# Fitting a minibinder to the wall of a beta-barrel

The surface this binder covers is a largely hydrophobic stretch of beta-sheet, where aromatic and branched side chains alternate with glycines, together with nearby loops and a segment near the N-terminus. It belongs to an outer membrane beta-barrel protein from an Armatimonadota bacterium, and the sequence used may be a single domain.

Target sequence: MALTTFRGTNRAFGMMTVAASLSIGVLFGTTTAQAQTIPTAVTKPFALKVGAYNPSEDTARRASSDVLFSIEAEYTIQNLVELNSSYSVFSVGYINEGDLRIIPITIGQNWTDGKQNYFYGGGIGLYNVKMDLAGFTSNQDKYIFGFYGTVGLNLTKQVFAELKYHYPYKYDDQFVGGFQLMAGYRF

The binder is an 89-residue minibinder that meets this surface with three helices.

Starting design: MSPDEFLGDILVEALIAGKNGNPPPARPASDFLLMMARVGELLPDNEIGRRYRKFARKVIRESIRRLREVDGDFSPAIARLREVARRLQ

Modelled complex:
Amino acid sequence: MALTTFRGTNRAFGMMTVAASLSIGVLFGTTTAQAQTIPTAVTKPFALKVGAYNPSEDTARRASSDVLFSIEAEYTIQNLVELNSSYSVFSVGYINEGDLRIIPITIGQNWTDGKQNYFYGGGIGLYNVKMDLAGFTSNQDKYIFGFYGTVGLNLTKQVFAELKYHYPYKYDDQFVGGFQLMAGYRF
Amino acid sequence: MSPDEFLGDILVEALIAGKNGNPPPARPASDFLLMMARVGELLPDNEIGRRYRKFARKVIRESIRRLREVDGDFSPAIARLREVARRLQ
């Protein structure tokens, strides 16, 4: 059954993605602790990602679209946490369409399975947001905190697909979070 | 629900799952908390760093609040959360 895209439903799925990312990590964390394979993200610490962003709520979609252009650069930080299949990432993204622009600046922790088929994680972000809607109070850049969860598939050692959900504080009482689907390449 | 409340609640669910499941410890939640604390320690004493530490402390306060409402003895988890909050001052 095709449901109309509903803001609450999309946001609920985003929250499930974040919760699943942390829950899966509990189960897989013990398994990966026994596997001693160094994640490719550690040996090739730079990644460039391109994709699309889907805002969860109508206000952000009206300022932009159902689909926004998304690009992200990511760097794997060594030694924040001493684990073999776990790594920390610093990321800067650019999400833009129409009158909505979001620059996520994030720090997160990812886990991979023993065979490095997939990864999952989450983090905390500072989101630089600008949204221009007629009748709303501000068009200026604002920096708001939030968090994100992610799951991903390692398609090759260097190529991956990733689904993120961003959950920032509201921008002028409006939620601008949503799903980010990207293809990435590790260097 | 605010981002700090929701993230705090997710961390509680992960900590509960770790205690009830096998194997101990609940490393993903523990790793996230360690990462969060280390970032707070590394950030400079400026507006961004202070806001980060405040946000992270709010997450922890929500986790502690929720853990006290859950059946079972989570005193070790609460003690760990308090130590992380102390590092985030």
């Amino acid at each position: 059954m095709a449901l109309t895209t509903f803001r609450g439903t999309n946001r609920a799925f985003g929250m499930m993605t974040v919760a699943a990312s942390l829950s899966i990590g509990v189960l897989f964390g013990t398994t990966t602790a026994q596997a001693q394979t160094i994640p490719t993200a550690v040996t090739k610490p730079f990644a460039l990602k391109v994709g699309a962003y889907n805002p969860s709520e109508d206000t952000a979609r009206r300022a932009s679209s159902d689909v926004l252009f998304s690009i992200e650069a990511e760097y794997t930080i060594q030694n924040l946490v001493e684990l073999n299949s776990s790594y920390s990432v610093f990321s800067v993204g650019y999400i833009n369409e129409g009158d909505l622009r979001i620059i996520p600046i994030t720090i997160g922790q990812n886990w991979t399975d023993g065979k490095q088929n997939y990864f999952y994680g989450g983090g905390i972000g500072l989101y630089n947001v600008k949204m221009d809607l007629a009748g709303f109070t501000s068009n200026q850049d604002k920096y708001i905190f939030g968090f994100y969860g992610t799951v991903g598939l390692n398609l090759t050692k260097q190529v991956f697909a990733e689904l993120k959900y961003h959950y920032p504080y509201k921008y002028d009482d409006q939620f601008v979070g949503g799903f980010q689907l990207m293809a990435g390449y590790r260097f | 629900m605010s981002p700090d409340e929701f993230l705090g609640d997710i961390l509680v669910e992960a900590l509960i799952a770790g205690k009830n499941g096998n194997p101990p410890p609940a490393r993903p939640a523990s790793d996230f908390l360690l990462m969060m604390a280390r970032v707070g320690e590394l950030l400079p004493d400026n507006e961004i760093g202070r806001r980060y530490r405040k946000f992270a402390r709010k997450v922890i306060r929500e986790s502690i609040r929720r853990l006290r409402e859950v059946d079972g003895d989570f005193s070790p988890a609460i003690a760990r959360l308090r130590e992380v909050a102390r590092r985030l001052q």

All the structures and outcomes here are predicted by a model, and none comes from an experiment. A script chooses the substitutions, and each variant is built on and compared with the best design so far, called the working design.

## 1. What does Phe6Ala do in the first helix?

Result: Predicted binding is improved. The binder's Phe6 lies against target Met15, Phe147 and Tyr167, while alanine keeps only Phe147. Elsewhere, binder Arg27 gains a hydrogen bond to target Asn84. Removing the ring may let the binder settle more comfortably, though that is an inference. This variant becomes the working design.

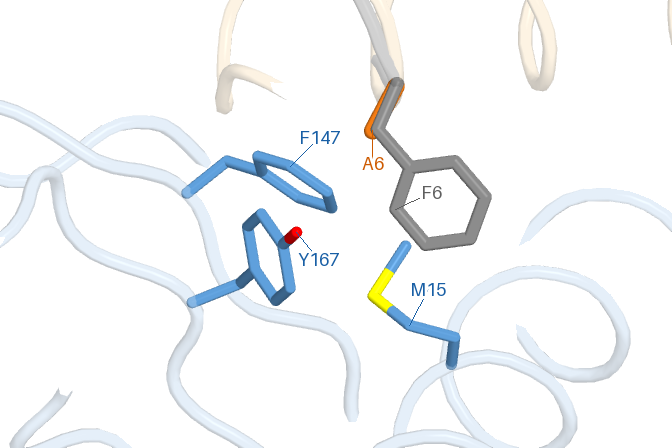
Phe6Ala beside target Met15, Phe147 and Tyr167, with the old side chain gray, the new one orange and target residues blue. Only one of the repeated predictions is pictured each time, with dashes for its possible hydrogen bonds; some don't hold up in repeat predictions, and the text doesn't count them.

## 2. How does Asp4Pro/Arg27Leu/Met35Val fare?

Result: It ranks far worse, and the model cannot place it reliably. In the working design, binder Asp4 and Arg27 hydrogen-bond to target Tyr169 and Asn84, and Met35 stretches over target Ile107, Gly108 and Gln109. Proline and leucine side chains cannot make those bonds, and valine has less reach. Any of these changes could be responsible.

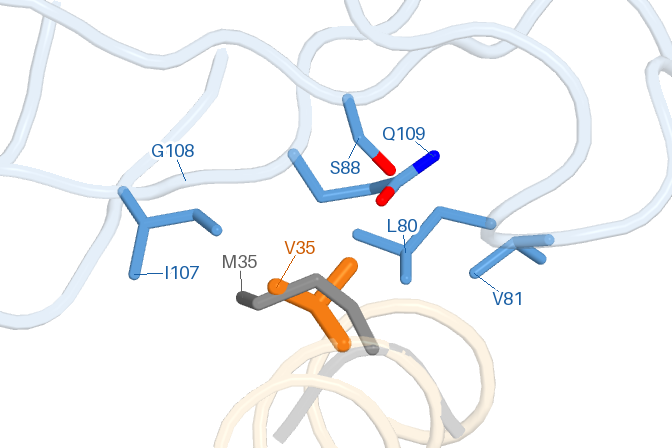
Met35Val near target Ile107, Gly108 and Gln109, with the variant laid onto the earlier pose.

## 3. What happens with Pro3Ile?

Result: The substitution is predicted to diminish binding sharply. Binder Pro3 nestles among target Phe147, Tyr167, Pro168 and Tyr169, and with isoleucine no dependable arrangement emerges. Proline's compact ring suits both aromatic neighbors and the start of a helix, so hydrophobicity alone is probably not enough here.

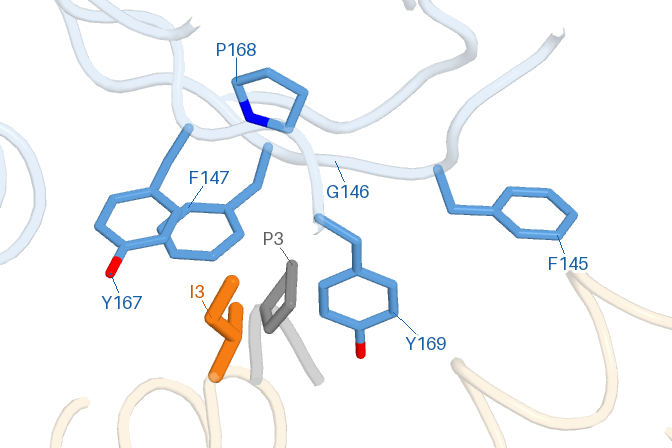
Pro3Ile with target Phe147, Tyr167, Pro168 and Tyr169.

## 4. What about Ser2Phe/Pro3Lys/Lys58Ala?

Result: Predicted binding is greatly reduced, and the binder's position becomes uncertain. Binder Ser2 only grazes target Tyr167 and Tyr169, and Lys58 only brushes Tyr169. Putting a long, charged lysine in Pro3's aromatic niche is the natural suspect, although this variant does not isolate it.

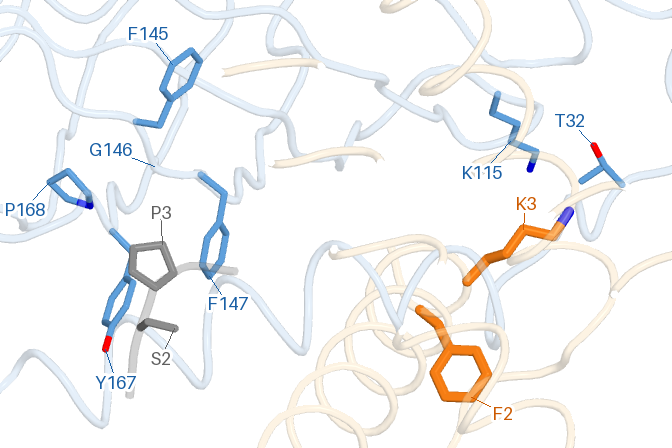
Pro3Lys and Ser2Phe near target Phe147, Tyr167 and Pro168, with the variant laid onto the earlier pose.

## 5. What follows from Ala6Ile/Asp31Glu/Phe55Leu?

Result: The variant ranks far worse, with no trustworthy model of the complex. Isoleucine adds bulk where binder Ala6 meets target Phe147. Glutamate lengthens Asp31, which hydrogen-bonds to target Ser86 and Trp111. Leucine replaces the flat Phe55 ring that covers target Ile124, Phe145, Gly146 and Tyr169. Each keeps the general chemistry but changes shape, and their effects cannot be separated.

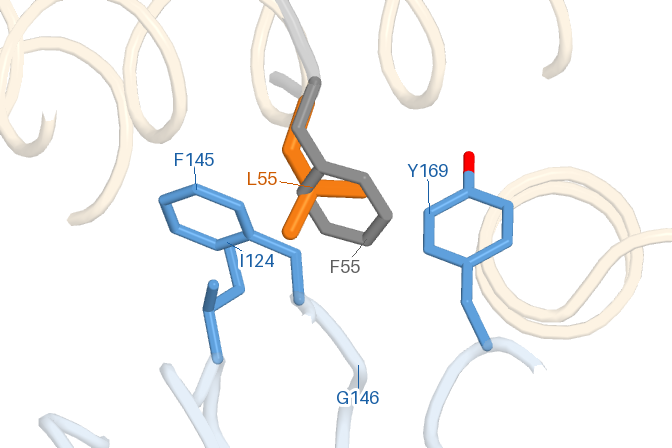
Phe55Leu near target Ile124, Phe145, Gly146 and Tyr169, with the variant laid onto the earlier pose.

## 6. Where does Asp4Glu/Leu7Lys/Met36Glu land?

Result: Far below the working design in predicted binding, and without a reliable placement. Binder Leu7 rests on target Ile124 and Phe147, and Met36 also touches Ile124. Charges in this greasy patch would be costly to bury. The longer glutamate could also disturb Asp4's hydrogen bond to target Tyr169.

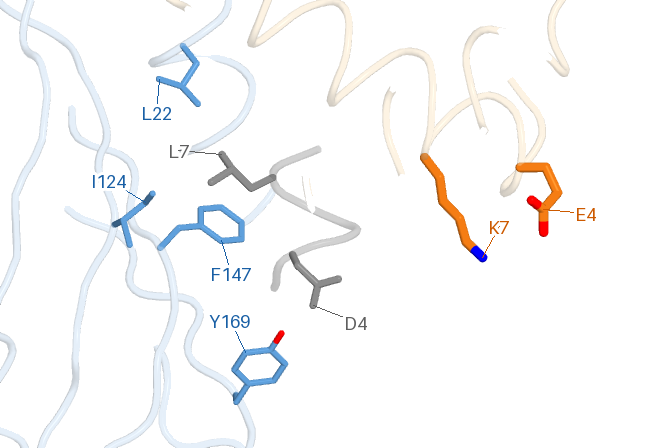
Leu7Lys and Asp4Glu near target Ile124, Phe147 and Tyr169, with the variant laid onto the earlier pose.

## 7. What does Pro28Leu do in the second helix?

Result: Predicted binding is much reduced. Binder Pro28 touches target Gly25, Val26 and Trp111, whereas leucine retains only Trp111. The binder shifts, with Ile10 leaving target Ala19 and Arg27 leaving target Asn84. The bulkier hydrophobic side chain may not fit without displacing the helix.

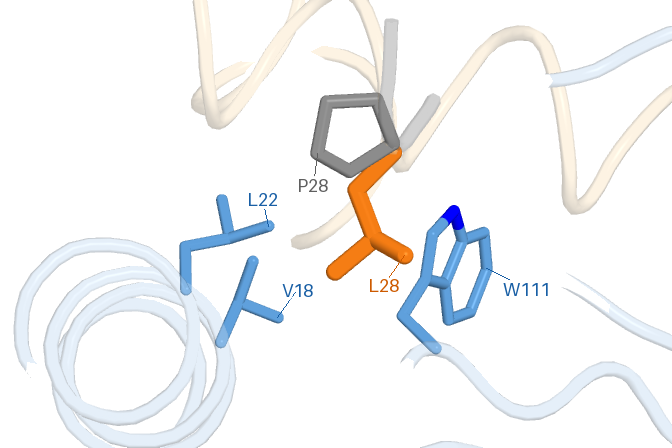
Pro28Leu with target Val18, Leu22 and Trp111, with the old binder laid onto the new pose.

## 8. Does Lys58Arg make a difference?

Result: Predicted binding is essentially unchanged. Either side chain, in the binder's third helix, only skims target Tyr169, so exchanging one positive charge for another plausibly matters little. Binder Arg27 loses its contact with target Asn84 at no evident cost. The working design keeps lysine.

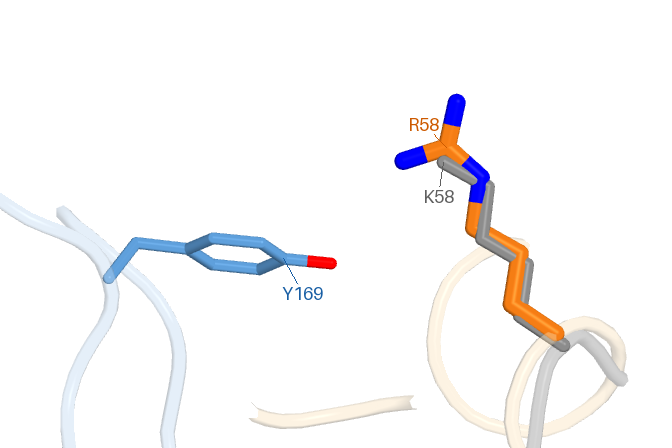
Lys58Arg beside target Tyr169.

## 9. How does the design respond to Asp31Ala?

Result: It ranks far worse, and the model finds no convincing way to dock it. Binder Asp31 sits against target Trp111 and hydrogen-bonds to both it and Ser86. Alanine's methyl group can make neither bond. Because hydrogen bonds are directional, this polar site may help fix the binder's position on an otherwise greasy wall.

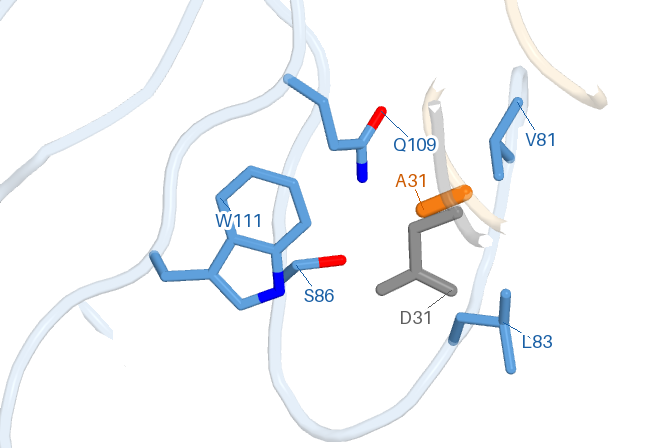
Asp31Ala with target Ser86, Gln109 and Trp111.

## 10. What is the effect of Ile48Val?

Result: The two rank about the same. Valine is one carbon shorter than binder Ile48 but still reaches target Leu126, which suggests some latitude in size. The link from binder Arg27 to target Asn84 again disappears. Isoleucine stays in the working design.

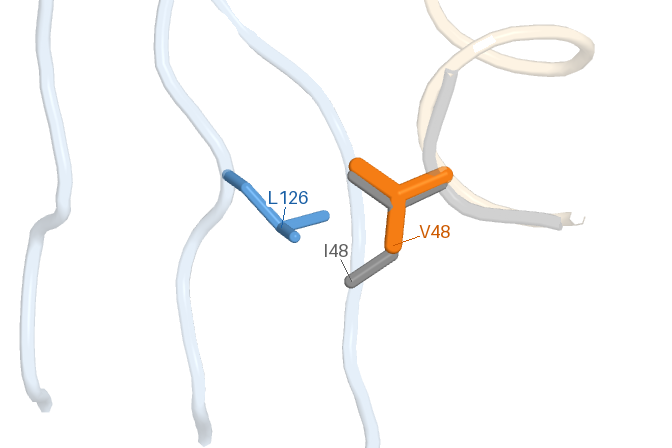
Ile48Val beside target Leu126.

## 11. What comes of Arg27Met?

Result: Methionine is predicted to diminish binding greatly, leaving the complex poorly defined. It cannot reproduce binder Arg27's hydrogen bond to target Asn84. Yet variants 8 and 10 lose that bond and hold their rank, so the contacts do not explain this outcome. Arginine's charge or polarity may matter in some other way.

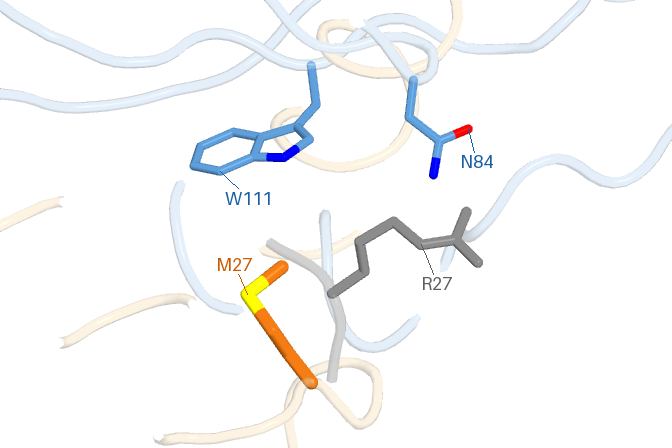
Arg27Met near target Asn84 and Trp111, with the variant laid onto the earlier pose.

## 12. How does Asp31Thr compare?

Result: Predicted binding is sharply reduced, and no placement is dependable. Threonine can form hydrogen bonds, but it is neutral and branches close to the backbone. Its hydroxyl apparently cannot stand in for the binder's carboxylate at target Ser86 and Trp111.

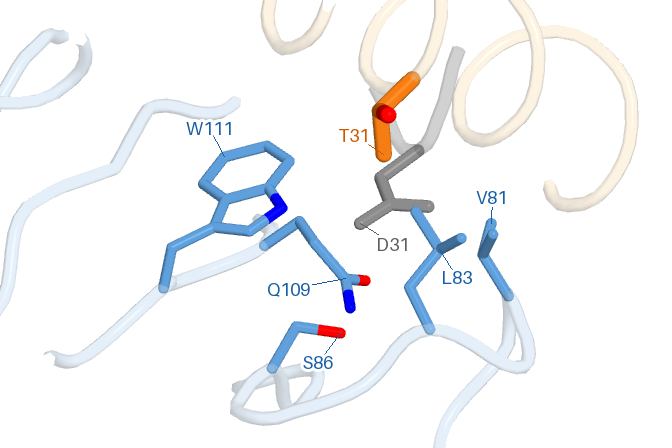
Asp31Thr with target Ser86, Gln109 and Trp111.

## 13. What does Leu7Ile/Ile10Val/Leu42Ile bring?

Result: A far worse ranking, with the binder's location in doubt. Binder Leu7 contacts target Ile124 and Phe147, Ile10 contacts target Val18, Ala19, Leu22 and Phe147, and Leu42 has only a glancing contact with target Leu80. All remain hydrophobic, so altered shape, or the lower helix preference of beta-branched residues, may be the cause. No single substitution can be blamed.

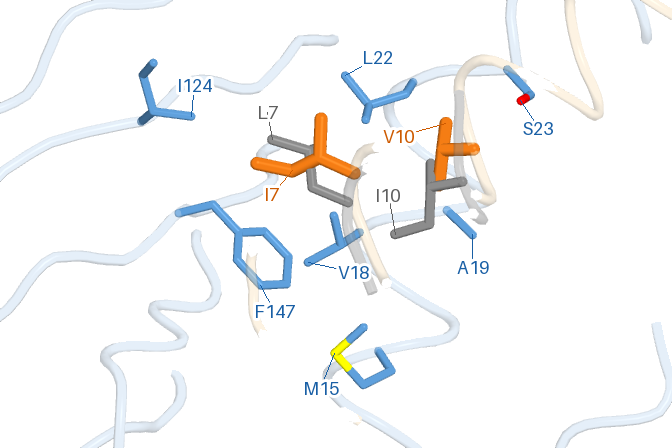
Ile10Val and Leu7Ile with target Val18, Ala19, Leu22, Ile124 and Phe147.

## 14. What changes with Tyr52Met?

Result: Predicted binding falls a long way. Methionine keeps binder Tyr52's contacts with target Ile124 and Phe145 and adds Gly125. Elsewhere, binder Met35 leaves target Ile107, Arg27 loses its hydrogen bond, Ile10 trades target Leu22 for Met15, and Pro28 picks up Leu22. The local contacts do not explain the drop, though a rigid ring may brace the interface better than a flexible chain.

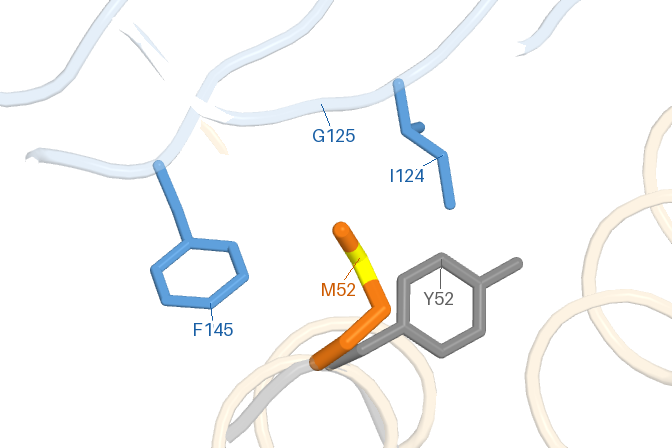
Tyr52Met with target Ile124, Gly125 and Phe145.

## 15. And Asp31Leu?

Result: This variant ranks far worse and cannot be positioned with confidence. Leucine branches like aspartate but offers target Ser86 and Trp111 no hydrogen-bonding partner. Together with alanine and threonine, it suggests that binder position 31 needs the carboxylate. The glutamate of variant 5 hints that length matters too, but it came with other substitutions.

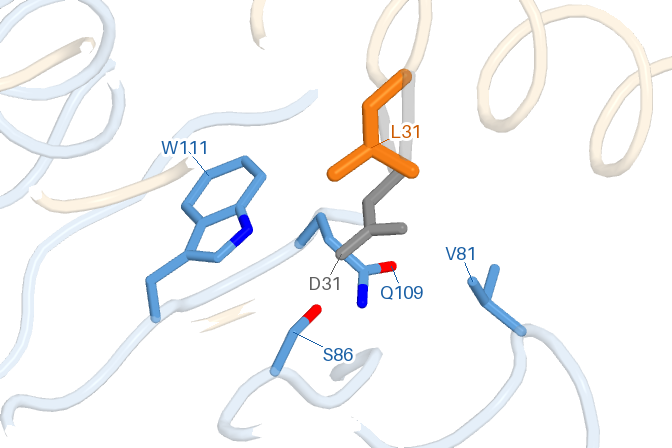
Asp31Leu near target Ser86, Gln109 and Trp111, with the variant laid onto the earlier pose.

## 16. How does Asp4Met/Leu7Met/Ile10Met perform?

Result: Predicted binding is heavily reduced, and the model settles on no reliable complex. The binder gives up Asp4's hydrogen-bonding group at target Tyr169, while flexible chains replace the branched Leu7 and Ile10 around target Phe147. Either the polar loss or a looser fit could account for it.

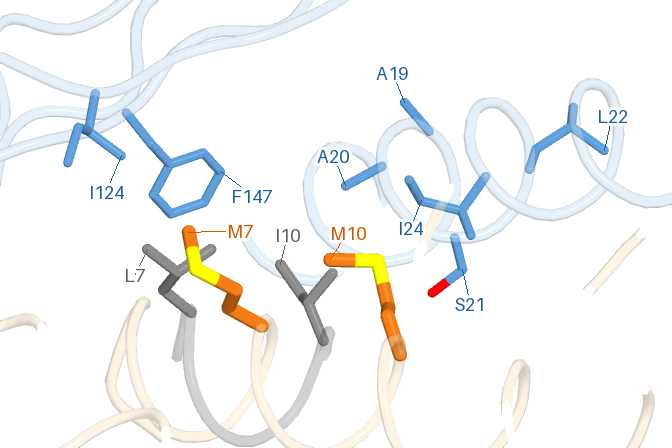
Ile10Met and Leu7Met with target Ala19, Leu22, Ile124 and Phe147.

## 17. What happens with Ser2Glu/Pro24Arg/Pro28Asn?

Result: The combination is predicted to boost binding. Binder Glu2 lies against target Tyr169, which serine only grazed. Arg24 reaches target Thr30 and Ala33, where proline had no steady contact. Asn28 gives up target Gly25 and Val26 but stays against Trp111 and adds a hydrogen bond to it, something neither proline nor leucine offers through its side chain.

Meanwhile, binder Ile10 leaves target Val18 and Arg27 leaves target Asn84. The new contacts plausibly outweigh these losses, but no one substitution can take the credit. All three enter the working design.

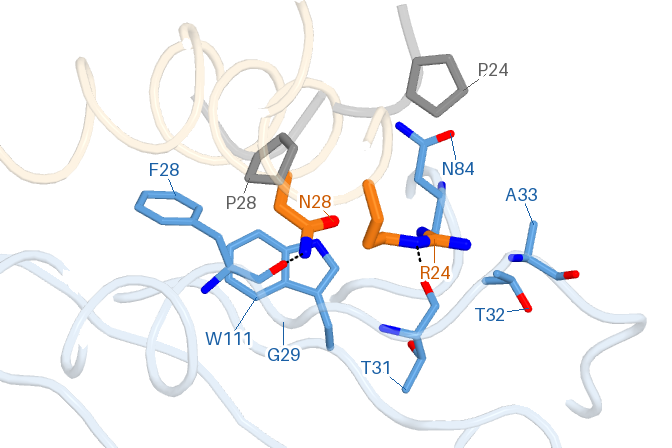
Pro28Asn and Pro24Arg with target Thr30, Ala33, Asn84 and Trp111.

## 18. What does Pro25His/Ala29Gln/Glu62Gln do?

Result: Predicted binding is about unchanged. Binder Pro25 has no steady contact, whereas histidine touches target Ser23, Ile24 and Val26 and hydrogen-bonds to the Ser23 backbone. Binder Phe32 also gains target Trp111, while positions 29 and 62 make no lasting contact before or after. The added contacts bring no clear gain, and the substitutions are not kept.

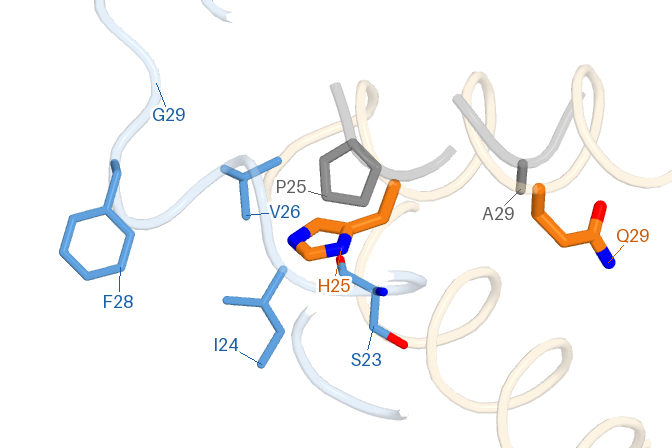
Pro25His and Ala29Gln with target Ser23, Ile24 and Val26.

## The final design

The best design overall is variant 17, carrying Ser2Glu/Phe6Ala/Pro24Arg/Pro28Asn. It ranks far better than the starting design, and its interface is predicted with confidence.

Final sequence: MEPDEALGDILVEALIAGKNGNPRPARNASDFLLMMARVGELLPDNEIGRRYRKFARKVIRESIRRLREVDGDFSPAIARLREVARRLQ

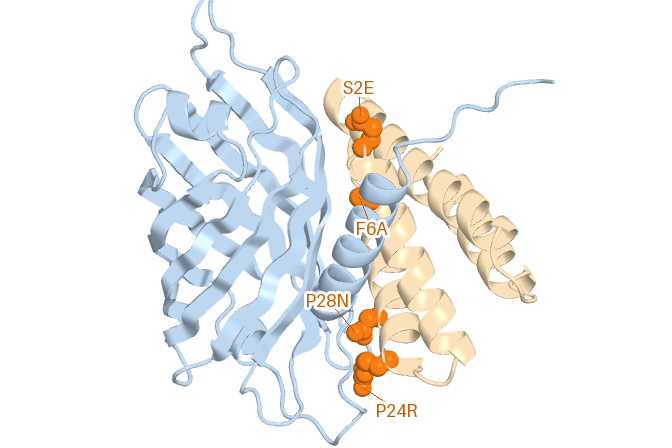
The whole final complex, with the target pale blue, the binder pale orange and side chains that differ from the start as orange spheres.

## What this target wants from a binder

At target Phe147, Tyr167 and Tyr169, the predictions favor a compact fit, with proline at binder position 3 and alanine rather than phenylalanine at 6. Binder Asp4, Leu7 and Ile10 complete this patch, though they are only ever changed alongside other residues.

Across the strands, the modelled interface is hydrophobic. Binder Tyr52 and Phe55 cover target Ile124 and Phe145, and the predictions strongly prefer tyrosine to methionine at 52. Binder Met35 and Val39 meet target Ile107, and Met36 meets Ile124. Position 48 accepts isoleucine or valine, and peripheral position 58 lysine or arginine.

Around target Trp111, the predictions favor polar partners. Binder Asp31 has the clearest support, and in the final model it hydrogen-bonds to target Asn84, Ser86 and Trp111. Arg27 is worth keeping, although its role is unclear. Asn28, Arg24 and Glu2 are favored as a set.

The predictions argue against replacing Pro3 or Asp31, against greasy side chains at 27 or 28 and, less directly, against charges in the hydrophobic patch. They also caution against judging a design by its contacts alone, since a smaller side chain can rank better and a new hydrogen bond can leave the ranking where it was.